The target is the ParE toxin of the parDE type II toxin-antitoxin system from Opitutae.

Target sequence: MRIILRREAEIELIAAAQYYESIRPGLGAAFLNEAENAFGALVQFPAQWRVIQANVRRGLLRRFPYAFYYWEKIPREELEILSISHSKRHPLYWISRHES

Starting binder sequence: SRLEEFRKRFKELMAELLRWAKSDESEEEAERQLAAILEGFKELLEEFEPYAAEAKASGTFSPEIEKLLSQLKFMVGALQLMLARARRRR

Predicted starting complex, target first:
Amino acid sequence: MRIILRREAEIELIAAAQYYESIRPGLGAAFLNEAENAFGALVQFPAQWRVIQANVRRGLLRRFPYAFYYWEKIPREELEILSISHSKRHPLYWISRHES
Amino acid sequence: SRLEEFRKRFKELMAELLRWAKSDESEEEAERQLAAILEGFKELLEEFEPYAAEAKASGTFSPEIEKLLSQLKFMVGALQLMLARARRRR
């Protein structure tokens, strides 16, 4: 099982990290490290988070108010991260990314 | 102000990145565009560093200047890694 980030999600991750880095040195790195750990956990337990729409699941970071959205690409055995955003953002803002 | 001009250029580069992320370009064209955006951040950092140094020397250094400096350095590093990863896939 392999983790793949959609380009939009990769940029969202970097943008969030640079925001946290501007608040305090090292906080952006802490944010990235937590996201990496959360994505790594998906390799072992891909179904640990609930399906919220179609075959897309919503996970939460532990220490940061951010949600990430992913789905399993069968038969490729890949998990694709479609988006990561503040957890208060509308949970379906990424829907057009999944349809393309 | 000059600081606001730097901030505006930073925001424009971030907007270019967002458009790049949504583009439907070939892998080769996407890599070239990412490299161009990285060069934009490097150029902005190279212009901003002397400005920040002058502000320190004249006692006008502010938290806003410190934040933008940190953001620029972070973006340059992050995009360098991203580009290196894209090039290894080829």

Nothing here was measured: every structure and every effect on binding comes from a computer prediction.

## Round 1: Ala21His, Gln71Thr, Met75Thr

The binder's Ala21 rests against the target's Arg7, Glu8 and Ile11. On binder helix 3, Gln71 hydrogen-bonds to target Gln18 and touches Ser22, while Met75 covers target Ile14 and Gln18. Do Ala21His, Gln71Thr and Met75Thr improve binding over the parent, the best design so far?

No, predicted binding is worse. His21 loses target Arg7, and Thr75 takes over the bond to Gln18 but leaves Ile14. The short threonines may lack the necessary reach. The starting design remains the parent.

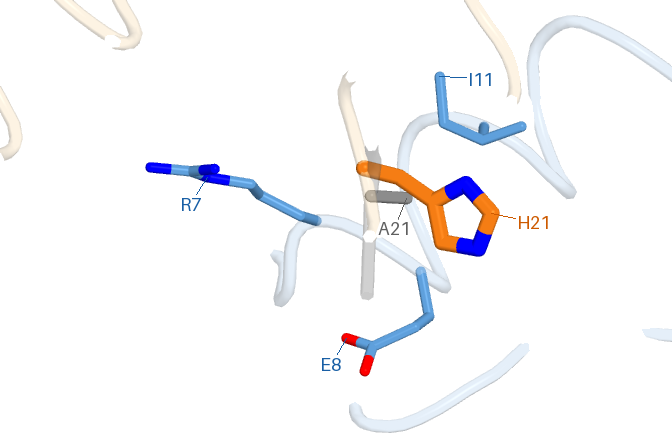
Ala21His beside target Arg7, Glu8 and Ile11, with the old side chain gray, the new one orange and target residues blue. These views use one predicted model apiece and draw its polar contacts as dashes; the description keeps to bonds found in a majority of the models.

## Round 2: Leu18Tyr, Gln71Glu, Ala78Trp

The binder's Leu18 grazes target Ile11, Gln71 bonds to target Gln18, and Ala78 sits against target Ile14. Is it true or false that Leu18Tyr, Gln71Glu and Ala78Trp would outperform the parent?

False, the variant is predicted to underperform and is dropped. Tyr18 meets target Ile11 and Glu71 keeps the hydrogen bond, but Trp78 trades Ile14 for Leu32. Binder Met82 also loses target Ile11, so the added bulk may disturb the fit.

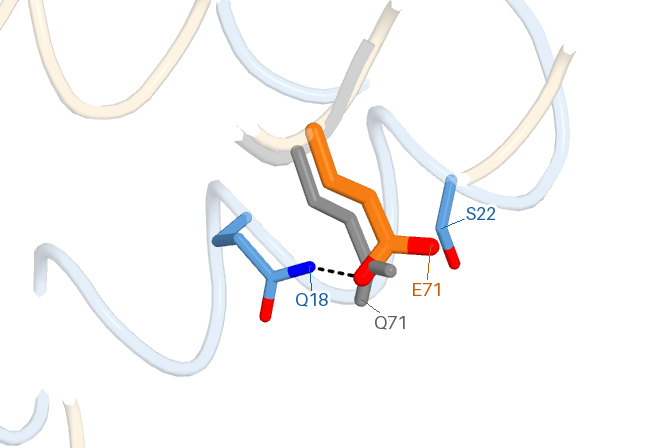
Gln71Glu with target Gln18 and Ser22.

## Round 3: Lys22Val

Lys22, on binder helix 1, only brushes target Glu8. Would the binder bind better or worse after Lys22Val?

Neither, the prediction is similar. Val22 leans on target Glu8, but a nonpolar group probably gains little beside a carboxylate. Lys22 stays.

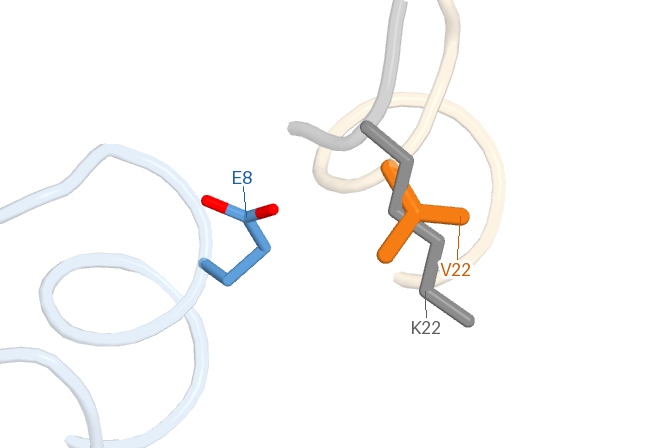
Lys22Val next to target Glu8.

## Round 4: Leu81Lys

Leu81, on binder helix 3, has no lasting contact with the target. Would you expect Leu81Lys to help the binder engage?

Yes, it is predicted to help, and this variant becomes the parent. Lys81 makes no steady contact either, though binder Phe10 now reaches target Gln18. The contacts leave the gain largely unexplained.

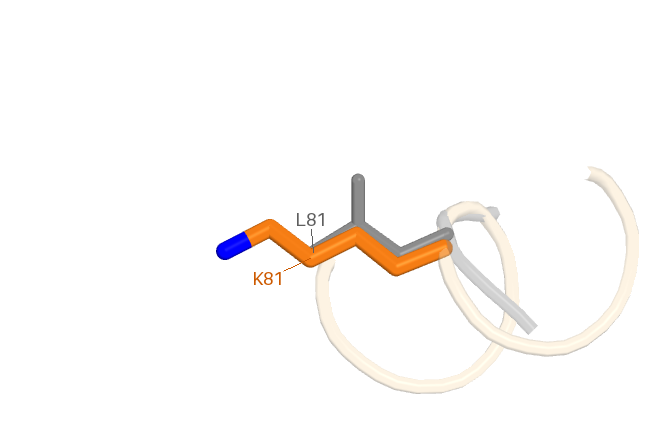
Leu81Lys, with no target residue near enough to draw.

## Round 5: Trp20Gly, Ala21Ile, Ala78Ile

The binder's Trp20 and Ala21 both lie against target Arg7 and Ile11, with Ala21 also touching Glu8. Binder Ala78 meets target Ile14. Can you say whether Trp20Gly, Ala21Ile and Ala78Ile raise binding?

They don't; they lower predicted binding sharply and are discarded. Ile78 adds target Leu32, but Gly20 has no steady contact, Ile21 loses Arg7, and binder Gln71 loses its bond to target Gln18. Removing the side chain at 20 plausibly uncovers hydrophobic surface, though the edits cannot be judged separately.

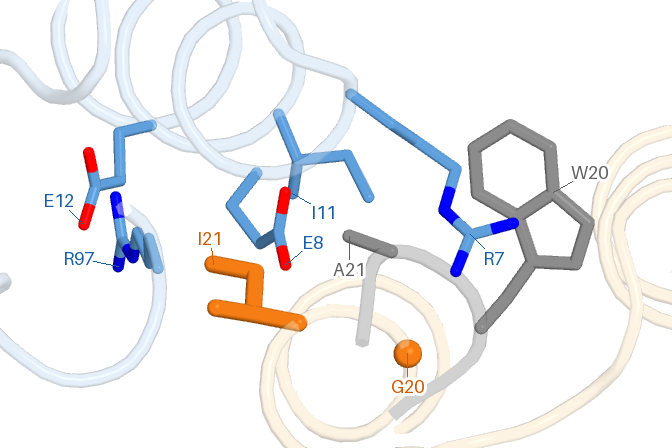
Trp20Gly and Ala21Ile near target Arg7, Glu8 and Ile11.

## Round 6: Met14Phe, Ser23Lys, Ala78Ser

The binder's Met14 touches target Ala15, its loop residue Ser23 grazes target Arg7, and its Ala78 meets target Ile14. Do Met14Phe, Ser23Lys and Ala78Ser make it bind better?

No, it is predicted to bind worse, so the parent stands. Phe14 and Ser78 keep their partners, and the backbone of Lys23 bonds to target Arg7. However, binder Ala21, Lys67 and Gln71 each lose an interaction, which suggests a small shift across the interface.

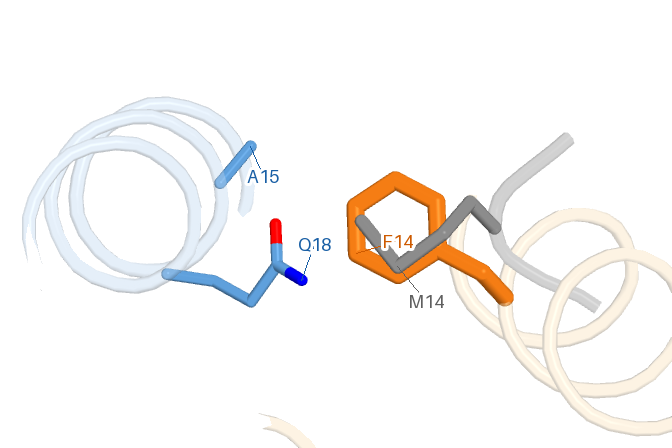
Met14Phe with target Ala15 and Gln18.

## Round 7: Met14Gln, Gln71Leu, Phe74Tyr

Binder Met14 touches target Ala15, and binder Gln71 bonds to target Gln18. The binder's Phe74 lies among target Ala17, Gln18, Glu21, Gly28 and Leu32. Is it true or false that Met14Gln, Gln71Leu and Phe74Tyr would beat the parent?

False, the variant is predicted to fall far short and is rejected. Its placement on the target is too uncertain to read contacts from. Leucine cannot make glutamine's side-chain hydrogen bond, and tyrosine's hydroxyl might crowd the site, but both explanations are guesses.

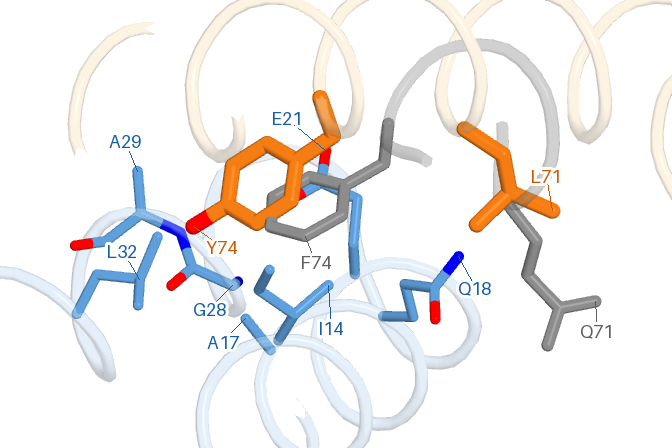
Phe74Tyr and Gln71Leu near target Ala17, Gln18, Glu21, Gly28 and Leu32.

## Round 8: Met14Gln

In the parent, Met14 of helix 1 rests on target Ala15. Would binding be better or worse after Met14Gln alone?

Worse, according to the prediction, so Met14 stays. Gln14 leaves target Ala15 and only skims Gln18, while binder Phe10 and Gln71 lose their hold on that glutamine. New bonds from the binder's loop to target Arg7 do not compensate. A flexible, nonpolar side chain seems to suit this spot. The drop is smaller than in round 7, implying that the other edits there added to the damage.

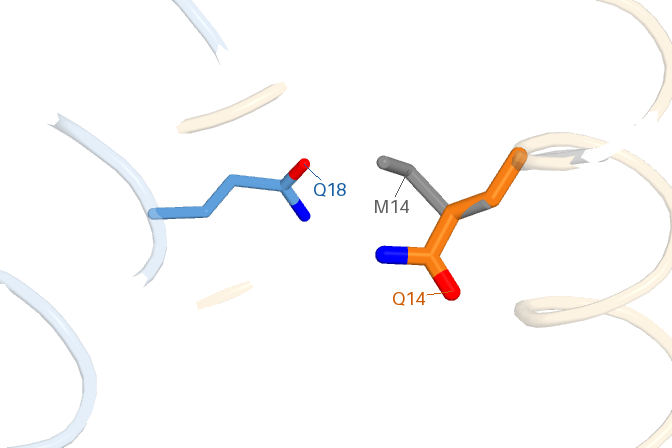
Met14Gln near target Gln18, with the old binder laid onto the new pose.

## Round 9: Ala21Gly, Leu34Phe, Phe48His

Binder Ala21 touches target Arg7, Glu8 and Ile11, while Leu34 and Phe48 on binder helix 2 have no steady target partner. Would you expect Ala21Gly, Leu34Phe and Phe48His to help engagement?

No, predicted engagement seems unaffected, and the parent is retained. Gly21 makes only faint contact, the helix 2 positions still make none, and binder Ser23 gains hydrogen bonds to target Arg7. The alanine's methyl group appears dispensable.

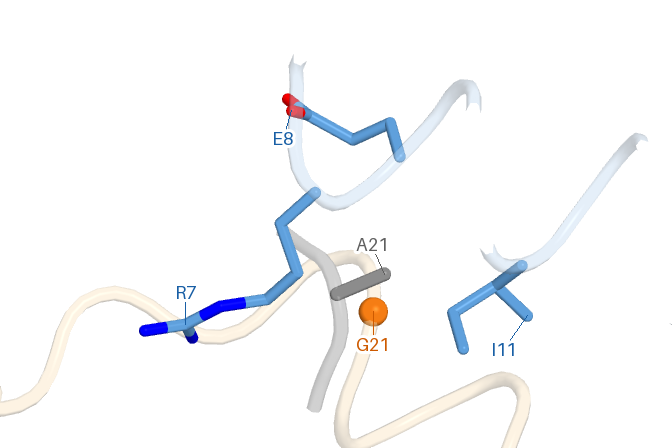
Ala21Gly facing target Arg7, Glu8 and Ile11.

## Round 10: Met75Arg

The binder's Met75 lies across target Ile14 and Gln18. Can you say whether Met75Arg raises binding?

It doesn't; predicted binding falls steeply, and Met75 is kept. Arg75 still touches target Ile14 and now bonds to Gln18, but binder Phe10, Met14 and Ala21 all lose contacts. A charged group beside a hydrophobic patch is probably costly and may displace helix 1. As with Thr75, a new hydrogen bond brings no overall gain.

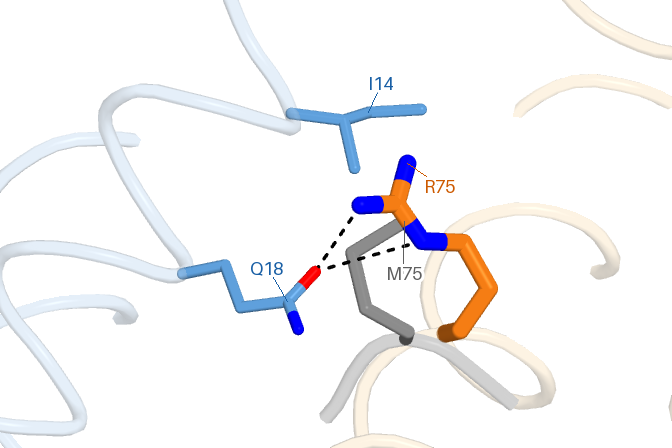
Met75Arg with target Ile14 and Gln18.

## Round 11: Lys67Leu, Ser70Arg, Arg85Lys

On binder helix 3, Lys67 touches target Ser22, Ser70 grazes target Glu21, and Arg85 forms a salt bridge with target Glu10. Do Lys67Leu, Ser70Arg and Arg85Lys improve binding?

No, predicted binding stays about the same, and the edits are not kept. Leu67 holds on to target Ser22, and Arg70 bonds to the backbone of Glu21 and Ser22 while touching Pro25. Lys85 loses the salt bridge, so gains and losses may cancel.

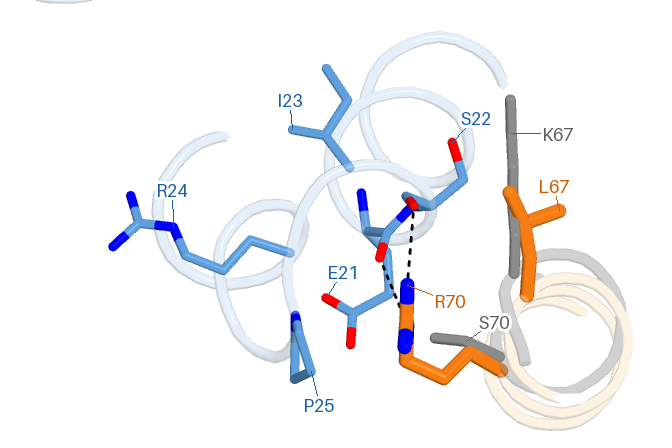
Ser70Arg and Lys67Leu near target Glu21, Ser22 and Pro25.

## Round 12: Trp20Leu

Trp20, on binder helix 1, presses against target Arg7 and Ile11. Is it true or false that Trp20Leu would outperform the parent?

True, it is predicted to do better and becomes the new parent. Leu20 keeps target Ile11, and its backbone bonds to Arg7. Binder Ala21 loses target Arg7, but binder Ala30, Ser70 and Met82 gain target Arg7, Pro25 and Ile14, respectively. Leucine probably preserves the hydrophobic contact while letting the binder settle more closely.

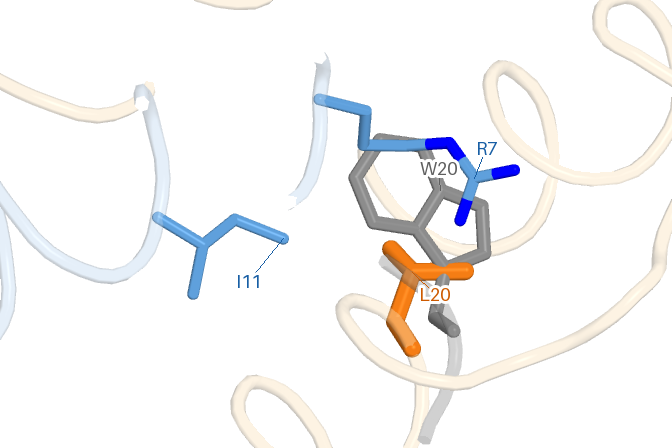
Trp20Leu with target Arg7 and Ile11.

## Round 13: Ser70Lys, Phe74Leu, Met82His

Binder Ser70 now bonds to target Glu21 and touches Pro25. Binder Phe74 spans the target site from Ala17 to Leu32, and binder Met82 covers target Glu10, Ile11 and Ile14. Would binding be better or worse after Ser70Lys, Phe74Leu and Met82His?

Much worse, the prediction says, and the parent stands. Lys70 loses the bond to target Glu21, Leu74 loses Gln18 and Leu32, and His82 bonds to Glu10 but leaves both isoleucines. Lost hydrophobic coverage likely outweighs the new polar contacts, including a salt bridge from binder Lys81 to target Glu36.

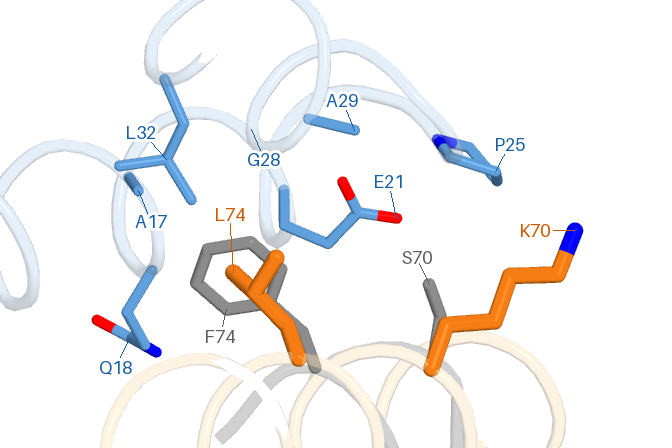
Phe74Leu and Ser70Lys near target Ala17, Gln18, Glu21, Pro25 and Leu32.

## Round 14: Glu25Asp, Ser70Met, Arg85His

The binder's loop residue Glu25 skims target Arg7, its Ser70 bonds to target Glu21, and its Arg85 pairs with target Glu10. Would you expect Glu25Asp, Ser70Met and Arg85His to help?

No, they are predicted to hinder engagement severely and are dropped. All three new residues make only glancing contact. Methionine cannot replace serine's hydroxyl, and histidine is shorter than arginine and mostly uncharged, so losing two polar links together may be the cause.

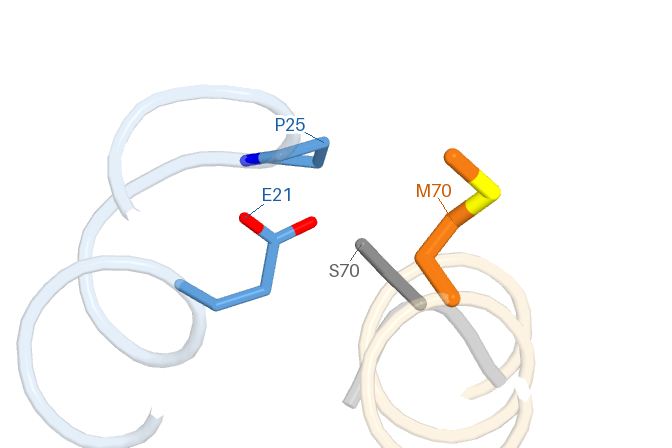
Ser70Met beside target Glu21 and Pro25.

## Round 15: Arg85Tyr

Arg85, near the end of binder helix 3, forms a salt bridge with target Glu10. Can you say whether Arg85Tyr raises binding?

It doesn't; it lowers predicted binding, so Arg85 stays. Tyr85 merely brushes target Ile3, Ile4 and Glu10. Losing the charge pairing probably matters, although round 11 suggests that it can be tolerated with lysine here and new bonds elsewhere.

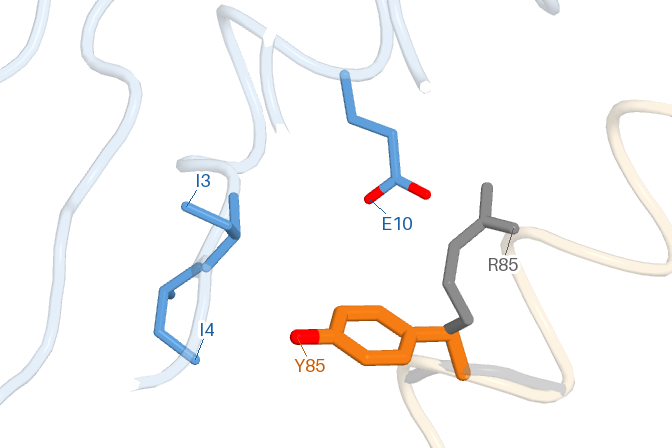
Arg85Tyr near target Ile3, Ile4 and Glu10.

## Round 16: Phe10Asn, Leu17Val, Leu20Phe

On binder helix 1, Phe10 touches target Gln18, Leu17 and Leu20 meet target Ile11, and Leu20's backbone bonds to target Arg7. Do Phe10Asn, Leu17Val and Leu20Phe improve binding?

No, predicted binding is far worse, and none is kept. Val17 and Phe20 still reach target Ile11, but Asn10 hardly meets Gln18, and binder Ala30 loses target Arg7. These modest changes explain little; asparagine and valine may also weaken the helix, since both favor it less than the residues they replace.

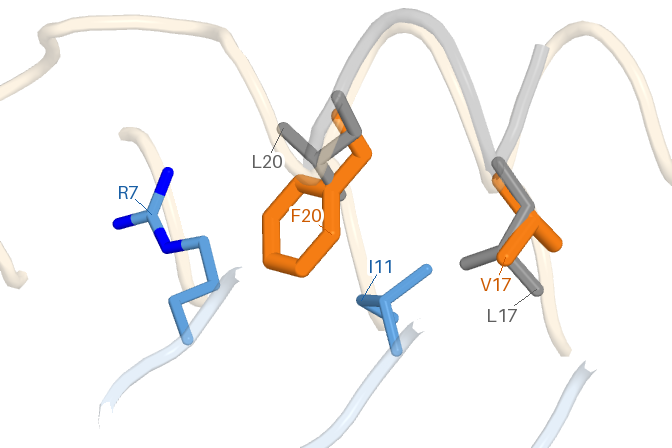
Leu20Phe and Leu17Val with target Arg7 and Ile11.

## Round 17: Ala21Gly, Glu25Ala, Lys67Ser

Binder Ala21 touches target Ile11, binder Glu25 grazes target Arg7, and binder Lys67 skims target Ser22 and Ile23. Is it true or false that Ala21Gly, Glu25Ala and Lys67Ser would beat the parent?

True, the variant is predicted to outperform it and takes its place. Gly21 makes only light contact, Ala25's backbone bonds to target Arg7, and Ser67 bonds to the backbone of target Ser22. Binder Lys22 gains a salt bridge with target Glu8, while binder Leu20 exchanges its bond to target Arg7 for a packing contact. Smaller side chains may allow a closer approach, though no single edit can be credited.

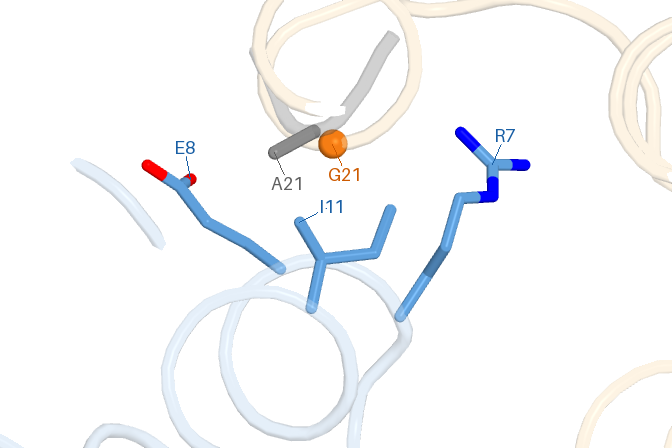
Ala21Gly opposite target Arg7, Glu8 and Ile11.

## Round 18: Lys22Tyr, Ala78Tyr, Leu79Tyr

Binder Lys22 pairs with target Glu8, and binder Ala78 and Leu79 both touch target Ile14. Would binding be better or worse after Lys22Tyr, Ala78Tyr and Leu79Tyr?

Far worse in the prediction, so the parent holds. Tyr22 swaps the salt bridge for a hydrogen bond to target Glu12, Tyr78 reaches Leu32, and Tyr79 only grazes Ile11 and Ile14. Binder Met14 and Leu20 lose packing contacts, as though the rings wedge helix 1 away.

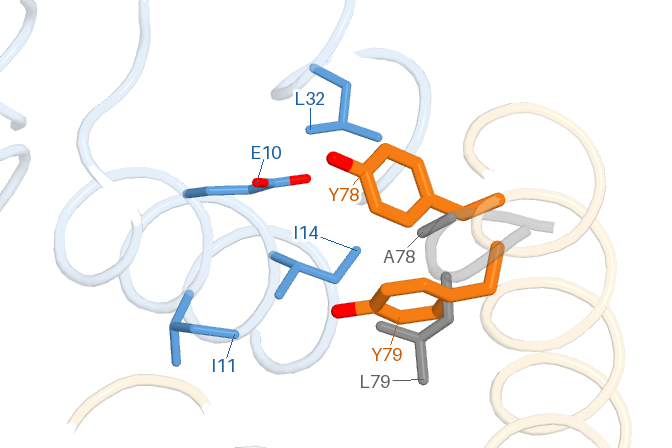
Ala78Tyr and Leu79Tyr near target Ile11, Ile14 and Leu32.

## Round 19: Leu18Lys, Ser26Gln, Phe74Trp

Binder Leu18 brushes target Ile11 and Ala15, and binder Ser26 brushes target Arg7. The binder's Phe74 sits among target Ala17, Gln18, Glu21, Gly28 and Leu32. Would you expect Leu18Lys, Ser26Gln and Phe74Trp to help engagement?

No, they are predicted to hinder it greatly and are rejected. Lys18 stays marginal, Gln26 has no steady partner, and Trp74 adds target Ile14. Meanwhile, binder Lys22 loses its salt bridge, Ser67 its hydrogen bond, and Ser70 its contact with target Pro25. The larger ring may prop the binder away from the surface.

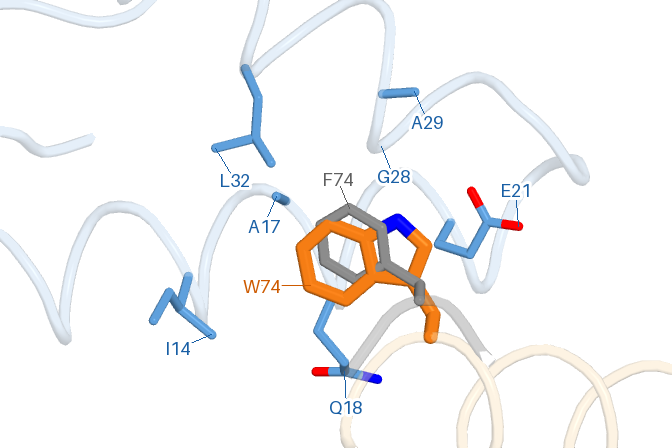
Phe74Trp among target Ile14, Ala17, Gln18, Glu21, Gly28 and Leu32.

## The resulting design

The best design is the round 17 variant, which carries Trp20Leu, Ala21Gly, Glu25Ala, Lys67Ser and Leu81Lys. It is predicted to bind far better than the starting design, with a confidently modelled interface.

Final binder sequence: SRLEEFRKRFKELMAELLRLGKSDASEEEAERQLAAILEGFKELLEEFEPYAAEAKASGTFSPEIESLLSQLKFMVGALQKMLARARRRR

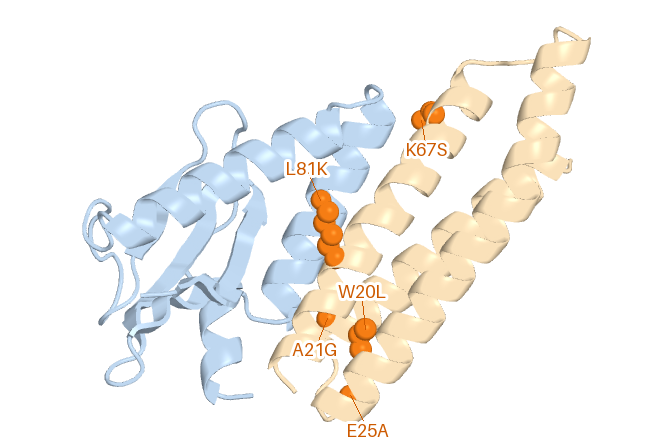
The whole final complex, with the target pale blue, the binder pale orange and side chains that differ from the start as orange spheres.

## What this target wants

The predictions favor nonpolar side chains of moderate size over the target's Ile11, Ile14 and Ala15, supplied by binder Met14, Leu17, Leu20, Met75, Ala78, Leu79 and Met82. Single edits support leucine over tryptophan at 20, methionine over glutamine at 14, and methionine over arginine at 75. Binder Phe74 appears well matched to the site between target Ala17 and Leu32, although its replacements were only tried alongside other edits.

Around this center, the predictions favor polar partners: binder Gln71 for target Gln18, binder Arg85 for target Glu10, and the binder's loop backbone at 23 and 25 for target Arg7. Binder Lys22 pairs with target Glu8 in the best design, though valine did about as well earlier. Small residues at binder positions 21, 25 and 67 do well together, and lysine is preferred to leucine at 81 without steadily touching the target.

The predictions argue against placing charge on the hydrophobic center or stripping its cover. Variants with bulkier residues at binder positions 21, 74, 78 or 79 all fare worse, always in combination with other edits. Above all, the predictions disfavor gaining one contact at the cost of the fit of the surrounding helices.